Side-chain changes in a nanobody modelled against an ACB domain-containing protein

The starting design was a nanobody (VHH) of 113 residues with no well-defined position on its target, an ACB domain-containing protein from leotiomyceta. All structures and outcomes described here are unverified predictions from a structural model, not measurements.

Target sequence: MPVPKTPEFEAAVVASRKLVSKPSDDELLEMYALFKQGTQDPPFEEAPKPGTFDFKGKYKHSSWKKLVDEGLSPEDAQIKYVELIEKLKEKYGYDEGKEPEQVGGK

Starting nanobody sequence: DVQLQASGGGSVQAGGSLRLSCVASQNIDDFIFMGWYRQVPGSQRERVALIIDDWPEYAGSVEGRFTISRDNAKNSIYLQMNNLKPEDSAVYYCRARDSREYWGQGTQVTVSS

Computed backbone of the complex, before any changes:
Amino acid sequence: MPVPKTPEFEAAVVASRKLVSKPSDDELLEMYALFKQGTQDPPFEEAPKPGTFDFKGKYKHSSWKKLVDEGLSPEDAQIKYVELIEKLKEKYGYDEGKEPEQVGGK
Amino acid sequence: DVQLQASGGGSVQAGGSLRLSCVASQNIDDFIFMGWYRQVPGSQRERVALIIDDWPEYAGSVEGRFTISRDNAKNSIYLQMNNLKPEDSAVYYCRARDSREYWGQGTQVTVSS
């Protein structure tokens, strides 16, 4: 059963799209893992598993599996996602007023 | 060696739609993620959208207008671009990541006002 998104989590998802600079690949994987654990759609055990020599799947799988092995609840994963996005806003800059046409693009 | 072939660019009027395609030379499940980036002359390349498995992420400027998708059977990702605006004009690049980084050639999108 999918986990409901808190208002804070939904706002963080929107904010992640307004970063001024691009997050690193590792930061994107961290965002991915927290999002998947926080929403459970699907749960980790129902998600496709990588093959033995699948470095890509192994990389993504181990990031998410780490959270599962730590016993991170979906609710706490959503909180950690919000915290991560706040750190990324500080690190990379954030354009809270960014709209395609209305704010910047006249 | 990994090759990415981007296509689907062109010229459209503002409000129009285009669909970009990127075909990989290998199974796209082997990549950590794939995505679309764009660049206007004189600017740095910016992320437009990326997809990790079935988890999409979009730049705020395209949220609600663009949709990234993937078709594993065709080793492809797509970018459906709706309600195009002149500021969406750019060269669009496909990117894939595993232990290494791969870029396709660009495809030009031009949106006339």
């Amino acid at each position: 059963m999918p986990v409901p998104k808190t208002p804070e989590f939904e706002a963080a998802v929107v904010a992640s799209r307004k970063l001024v600079s691009k997050p690193s690949d590792d930061e994107l994987l961290e965002m991915y893992a927290l999002f998947k654990q926080g929403t459970q759609d699907p749960p980790f055990e129902e998600a496709p598993k990588p093959g033995t020599f699948d470095f890509k799947g192994k990389y993504k799988h181990s990031s998410w599996k780490k959270l599962v092995d730590e016993g991170l609840s979906p609710e706490d994963a959503q909180i950690k996602y919000v915290e991560l996005i706040e750190k990324l806003k500080e690190k990379y800059g954030y354009d809270e007023g960014k709209e395609p046409e209305q704010v910047g693009g006249k | 060696d990994v090759q990415l072939q981007a296509s689907g660019g062109g010229s459209v009027q503002a409000g129009g739609s285009l669909r970009l395609s990127c075909v990989a030379s290998q199974n796209i499940d082997d990549f950590i993620f794939m995505g679309w980036y764009r660049q206007v002359p004189g600017s740095q390349r910016e992320r437009v959208a990326l997809i990790i498995d079935d988890w999409p992420e979009y730049a705020g400027s395209v949220e609600g207008r663009f949709t990234i998708s993937r078709d594993n059977a065709k080793n492809s990702i797509y970018l459906q671009m709706n309600n195009l605006k002149p500021e969406d004009s750019a060269v669009y690049y496909c990117r894939a990541r595993d232990s290494r980084e791969y870029w396709g050639q660009g495809t030009q999108v031009t949106v006339s006002s």

Residues are numbered sequentially along each chain, not by an antibody scheme. Each variant was made from, and compared with, the best design up to that point, called the parent.

Against the starting design, the D29L+A59E variant won on predicted affinity and became the parent. The binder now had a defined position, with its Leu29 in CDR1 against target Pro50 and its Glu59 in CDR2 against target Lys22. Leucine suits a nonpolar proline ring and glutamate complements lysine, although neither mutation could be credited alone.

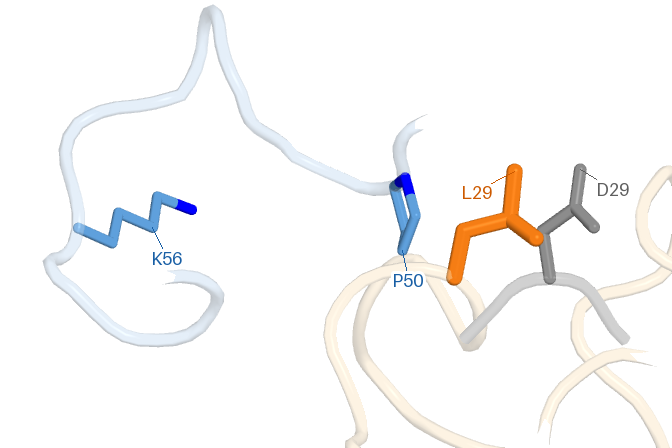
D29L near target Pro50 and Lys56, with the old side chain in gray, the new one in orange and target residues in blue. Here and below, any dashes link polar atoms that lie close in one sampled model; the text goes by what most predictions agree on, which may be fewer bonds.

Put simply, F33H+L50R was predicted to make the binder stick far less tightly. Binder Phe33 in CDR1 had rested on target Asp25 and Leu29, and Leu50 in CDR2 had grazed target Leu28. The variant had no reliable placement, perhaps because polar side chains suited these partly nonpolar surroundings poorly.

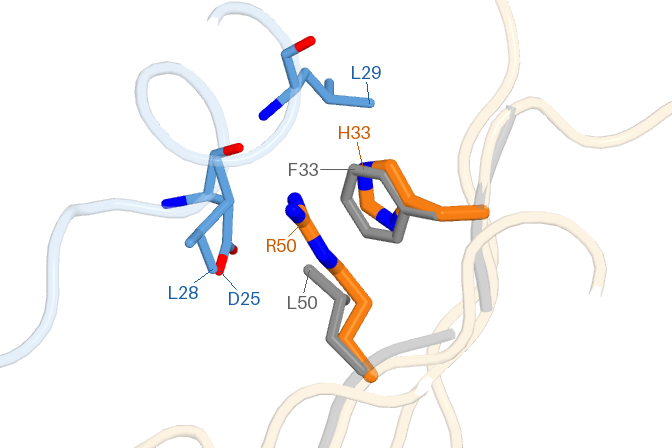
F33H+L50R overlaid on the parent's pose, with target Asp25, Leu28 and Leu29.

The computed effect of I52P+E57Q, both in CDR2, was strongly negative. Binder Ile52 had lain against target Leu29 and Tyr32, while Glu57 only brushed target Leu28. No clear binding mode remained, possibly because proline offered less nonpolar surface and constrained the backbone.

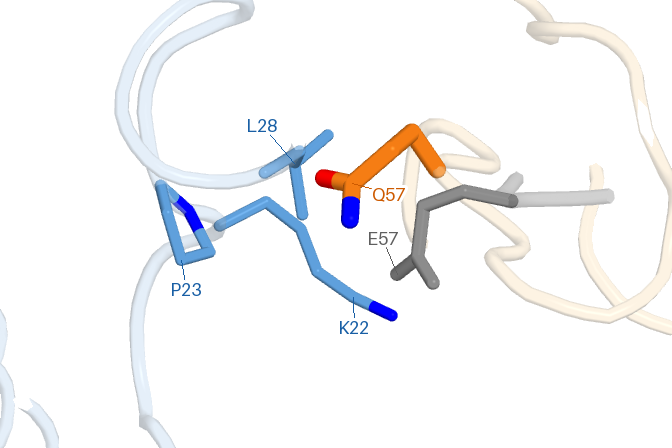
E57Q overlaid on the parent's pose, with target Lys22, Pro23 and Leu28.

I32K+R95Y seemed to diminish modelled affinity greatly. Binder Ile32 in CDR1 had contacted target Leu29, and Arg95 in CDR3 had formed a salt bridge with target Asp25. Placing a charge beside the leucine or removing the aspartate's partner could each explain why the variant failed to settle.

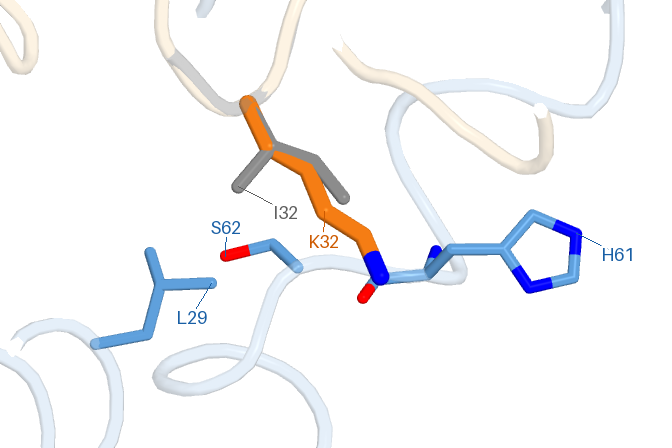
I32K overlaid on the parent's pose, with target Leu29, His61 and Ser62.

When I52M+E57T was compared with the parent, the predicted advantage lay heavily with the parent. The contacts of binder Ile52 with target Leu29 and Tyr32, and the light touch of Glu57 on target Leu28, gave way to an uncertain placement. Methionine is nonpolar too, so if position 52 was responsible, shape or flexibility probably mattered.

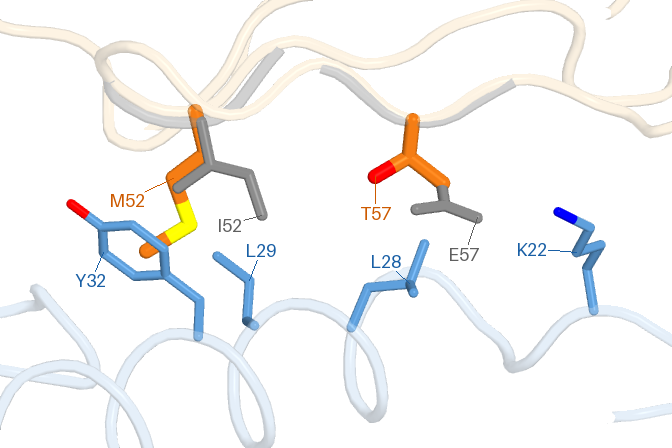
I52M+E57T overlaid on the parent's pose, with target Lys22, Leu28, Leu29 and Tyr32.

Within the binder, E59A+R100T decreased predicted affinity, and the position on the target became ill-defined. Alanine removed the glutamate that had lain against target Lys22, whereas Arg100 in CDR3 had made no persistent contact, so the first mutation was the likelier cause.

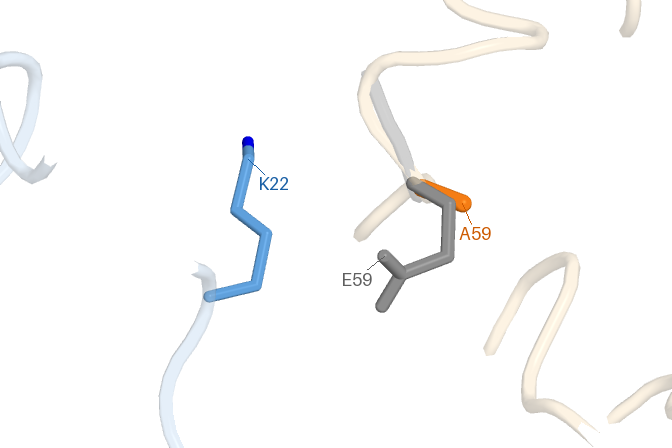
E59A overlaid on the parent's pose, with target Lys22.

The F33L variant won by a wide margin on predicted affinity and became the parent. Binder Phe33 had touched target Asp25 and Leu29, and leucine retained the contact with Leu29. The binder also shifted, bringing its Ile52 onto target Leu28. The smaller aliphatic side chain may have let the two nonpolar surfaces fit together better.

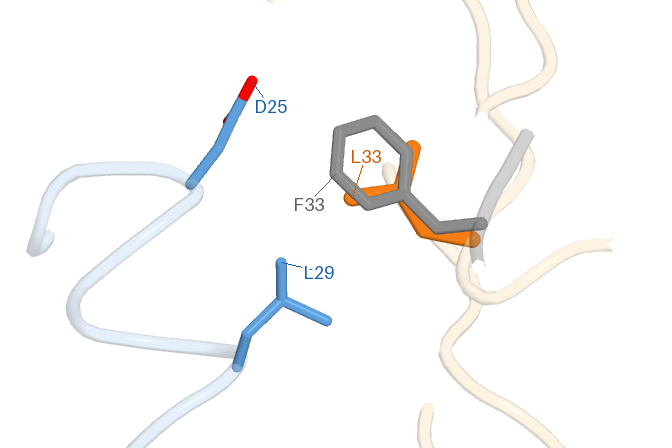
F33L with target Asp25 and Leu29.

I52F+R95T was expected to make the binder stick much less tightly, and left it without a dependable orientation. Binder Ile52 had fitted against target Leu28, Leu29 and Tyr32, where an aromatic ring may have been too bulky. Threonine also could not replace the salt bridge from Arg95 to target Asp25.

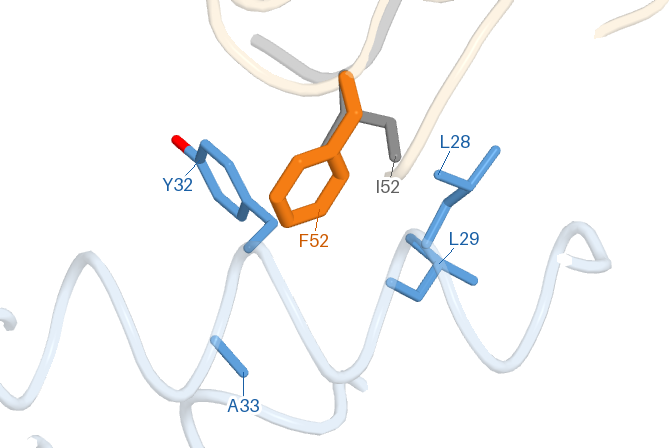
I52F overlaid on the parent's pose, with target Leu28, Leu29, Tyr32 and Ala33.

The predicted effect of R100T alone was essentially neutral, and the parent was retained. Neither arginine nor threonine at this CDR3 position made lasting contact with the target. This supported attributing the earlier E59A+R100T loss to E59A, although the parent had since changed.

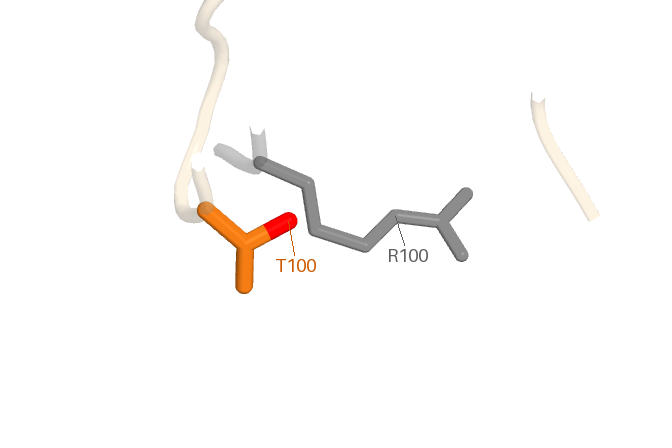
R100T, with no target residue close enough to be drawn.

L33E+R95L appeared to diminish computed affinity sharply, and no convincing complex emerged. Binder Leu33 had rested on target Leu29, and Arg95 had paired with target Asp25. The variant brought an acid to a nonpolar contact and withdrew a positive charge from beside the aspartate, both plausible penalties.

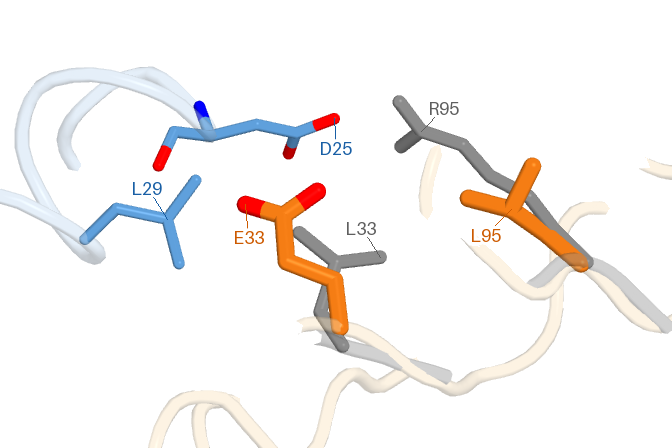
L33E+R95L overlaid on the parent's pose, with target Asp25 and Leu29.

With E57T+Y58L in CDR2, the predicted advantage went to the variant, which became the parent. Binder Glu57 had by then formed a salt bridge with target Lys22 and touched Leu28. Threonine gave up the bridge but lay against target Lys22, Leu28 and Val103 and hydrogen-bonded to the backbone of Gly104. Binder Leu58 kept the backbone hydrogen bond that Tyr58 had made to target Lys22, and added both packing and a backbone-to-backbone bond with Gln102. Binder Trp55 also reached target Gly104. Together, the smaller side chains apparently accommodated the target's C-terminal tail.

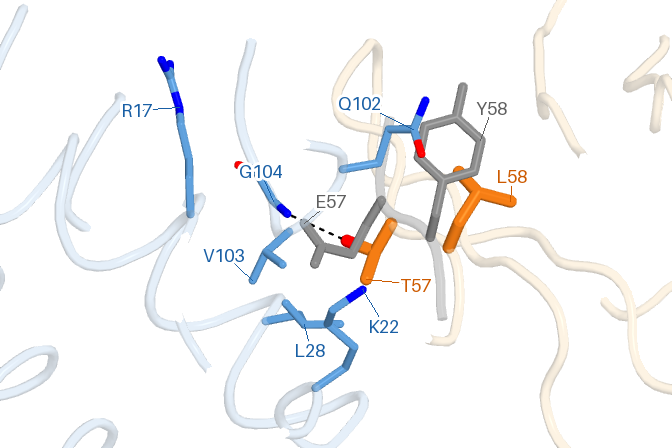
E57T+Y58L with target Lys22, Leu28, Gln102, Val103 and Gly104.

L50R on its own greatly decreased the binder's predicted affinity. Binder Leu50 had sat against target Asp25, yet arginine found no stable partner despite its complementary charge. The binder moved, separating its Leu33 from target Leu29 and breaking the hydrogen bonds from framework Tyr37 and Arg47 to target Asp25 and the Pro23 backbone, respectively. The long, charged side chain probably did not fit there.

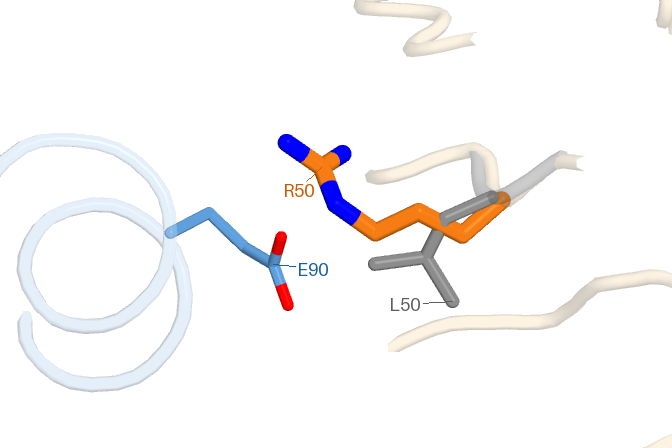
L50R, with the parent overlaid on the variant's pose and target Glu90 drawn.

The L33E+D53G variant lost heavily on predicted affinity and had no settled position. Binder Leu33 had contacted target Asp25 and Leu29, so glutamate risked repulsion from the former and a poor match with the latter. In CDR2, glycine removed the side chain with which Asp53 had touched and hydrogen-bonded to target Tyr32.

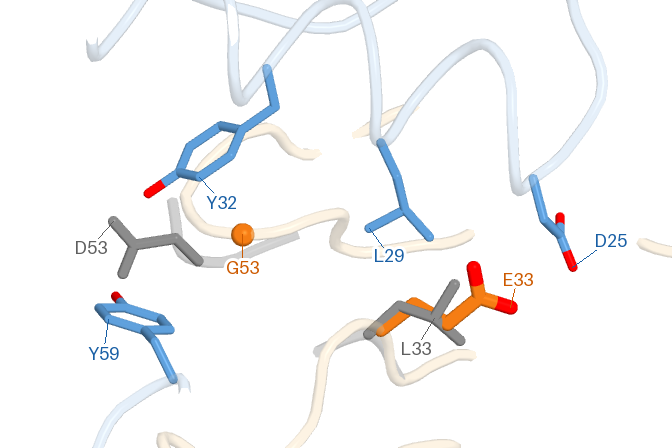
L33E+D53G overlaid on the parent's pose, with target Asp25, Leu29, Tyr32 and Tyr59.

D98E+S99T in CDR3 was predicted to leave the binder sticking about as before, so the parent stayed. Neither acid at binder position 98 engaged the target consistently, and Thr99 rested on target His61 as serine had, in keeping with two conservative mutations.

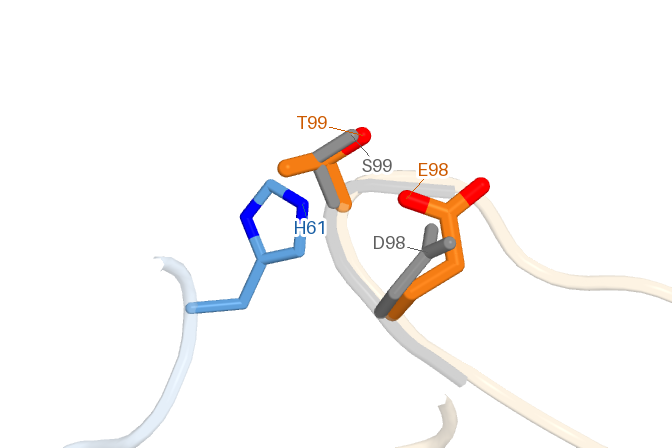
D98E+S99T with target His61.

The modelled effect of L29I+I32S in CDR1 was roughly neutral, and the mutations were not carried forward. Binder Ile29 preserved leucine's contact with target Pro50. Binder Ile32 had lain against target Leu29 and Ser62, whereas serine only skimmed Leu29, suggesting that this packing contributed little.

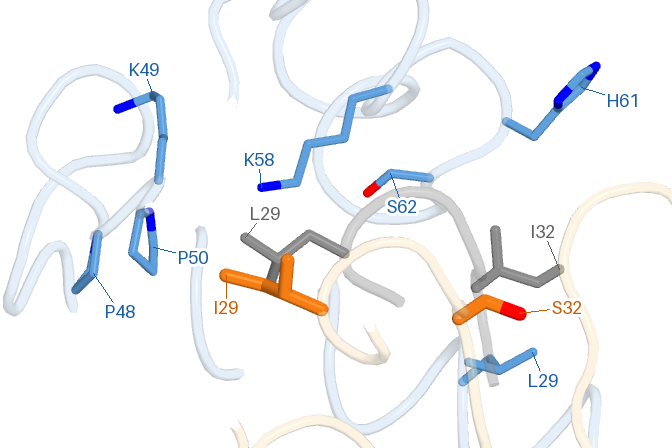
L29I+I32S with target Leu29, Pro50, His61 and Ser62.

D30E+L33P, also in CDR1, seemed to reduce predicted affinity severely, leaving the placement unresolved. Binder Asp30 had only grazed target Gly57 and Lys58, and glutamate kept its charge. Proline was the likelier cause, since it replaced the Leu33 side chain that covered target Asp25 and Leu29 and may have distorted the backbone.

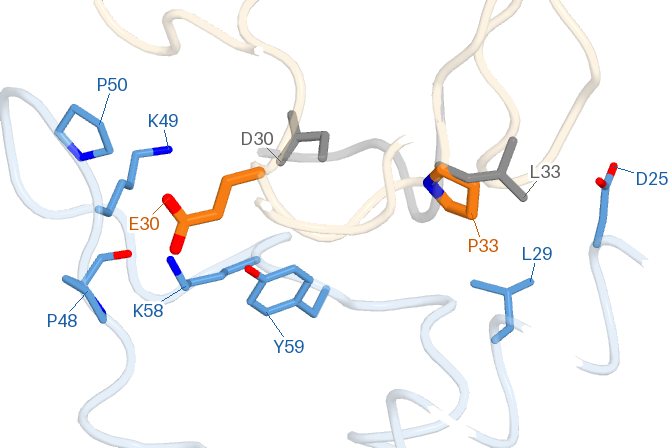
D30E+L33P overlaid on the parent's pose, with target Asp25, Leu29, Pro50 and Lys58.

For L50F+R97K, the computed advantage lay overwhelmingly with the parent. Binder Phe50 contacted target Leu28 where leucine had contacted Asp25. In CDR3, Arg97 had formed a salt bridge with target Asp26, but lysine merely brushed Asp25. The binder shifted, and although its Trp55 gained target Lys36, Thr57 left target Lys22 and Leu28, and Leu58 lost its backbone bond to Lys22. Added bulk, the missing salt bridge or both could have been responsible.

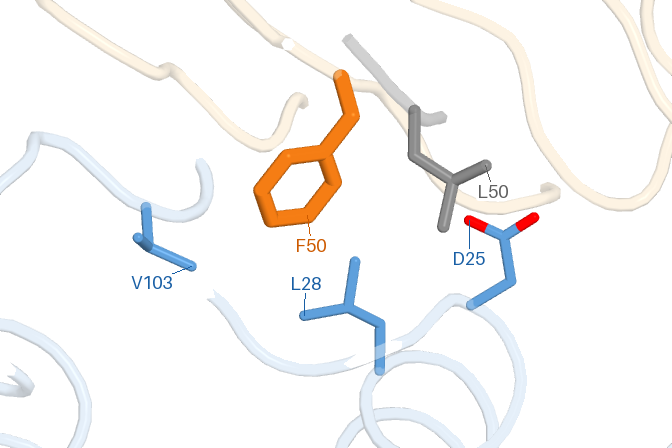
L50F with target Asp25, Leu28 and Val103.

The best design overall was therefore D29L+F33L+E57T+Y58L+A59E. It was predicted to bind far better than the starting design, with moderate confidence in the modelled interface.

Final nanobody sequence: DVQLQASGGGSVQAGGSLRLSCVASQNILDFILMGWYRQVPGSQRERVALIIDDWPTLEGSVEGRFTISRDNAKNSIYLQMNNLKPEDSAVYYCRARDSREYWGQGTQVTVSS

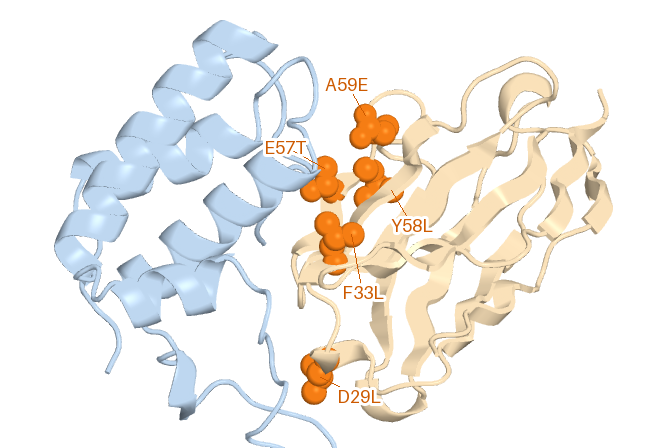
The final complex, with the target in pale blue, the binder in pale orange and side chains that differ from the start as orange spheres.

Taken together, the predictions favored medium-sized aliphatic side chains at binder positions 33, 50 and 52, covering target Asp25, Leu28, Leu29 and Tyr32. Beside them, binder Asp53 hydrogen-bonded to target Tyr32, and Trp55 spread over target Met31, Tyr32, Phe35, Gly104 and Gly105. The target's acidic pair was met by arginines, with binder Arg47 and Arg95 bridging to Asp25, assisted by a hydrogen bond from Tyr37, and Arg97 bridging to Asp26.

Around target Lys22 and the C-terminal tail, the models favored binder Thr57 and Leu58 together, and the acidic Glu59. Framework Glu63 added salt bridges to target Lys22 and Lys98, despite lying near the like-charged Glu101. Either leucine or isoleucine at binder position 29 served against target Pro50, while positions 32 and 98 to 100 tolerated the changes made in the neutral variants. The predictions argued against aromatic bulk, charge or proline in the aliphatic cluster and against replacing Arg95 or Arg97, although most of that evidence came from paired mutations, and only F33L and L50R tested those positions singly.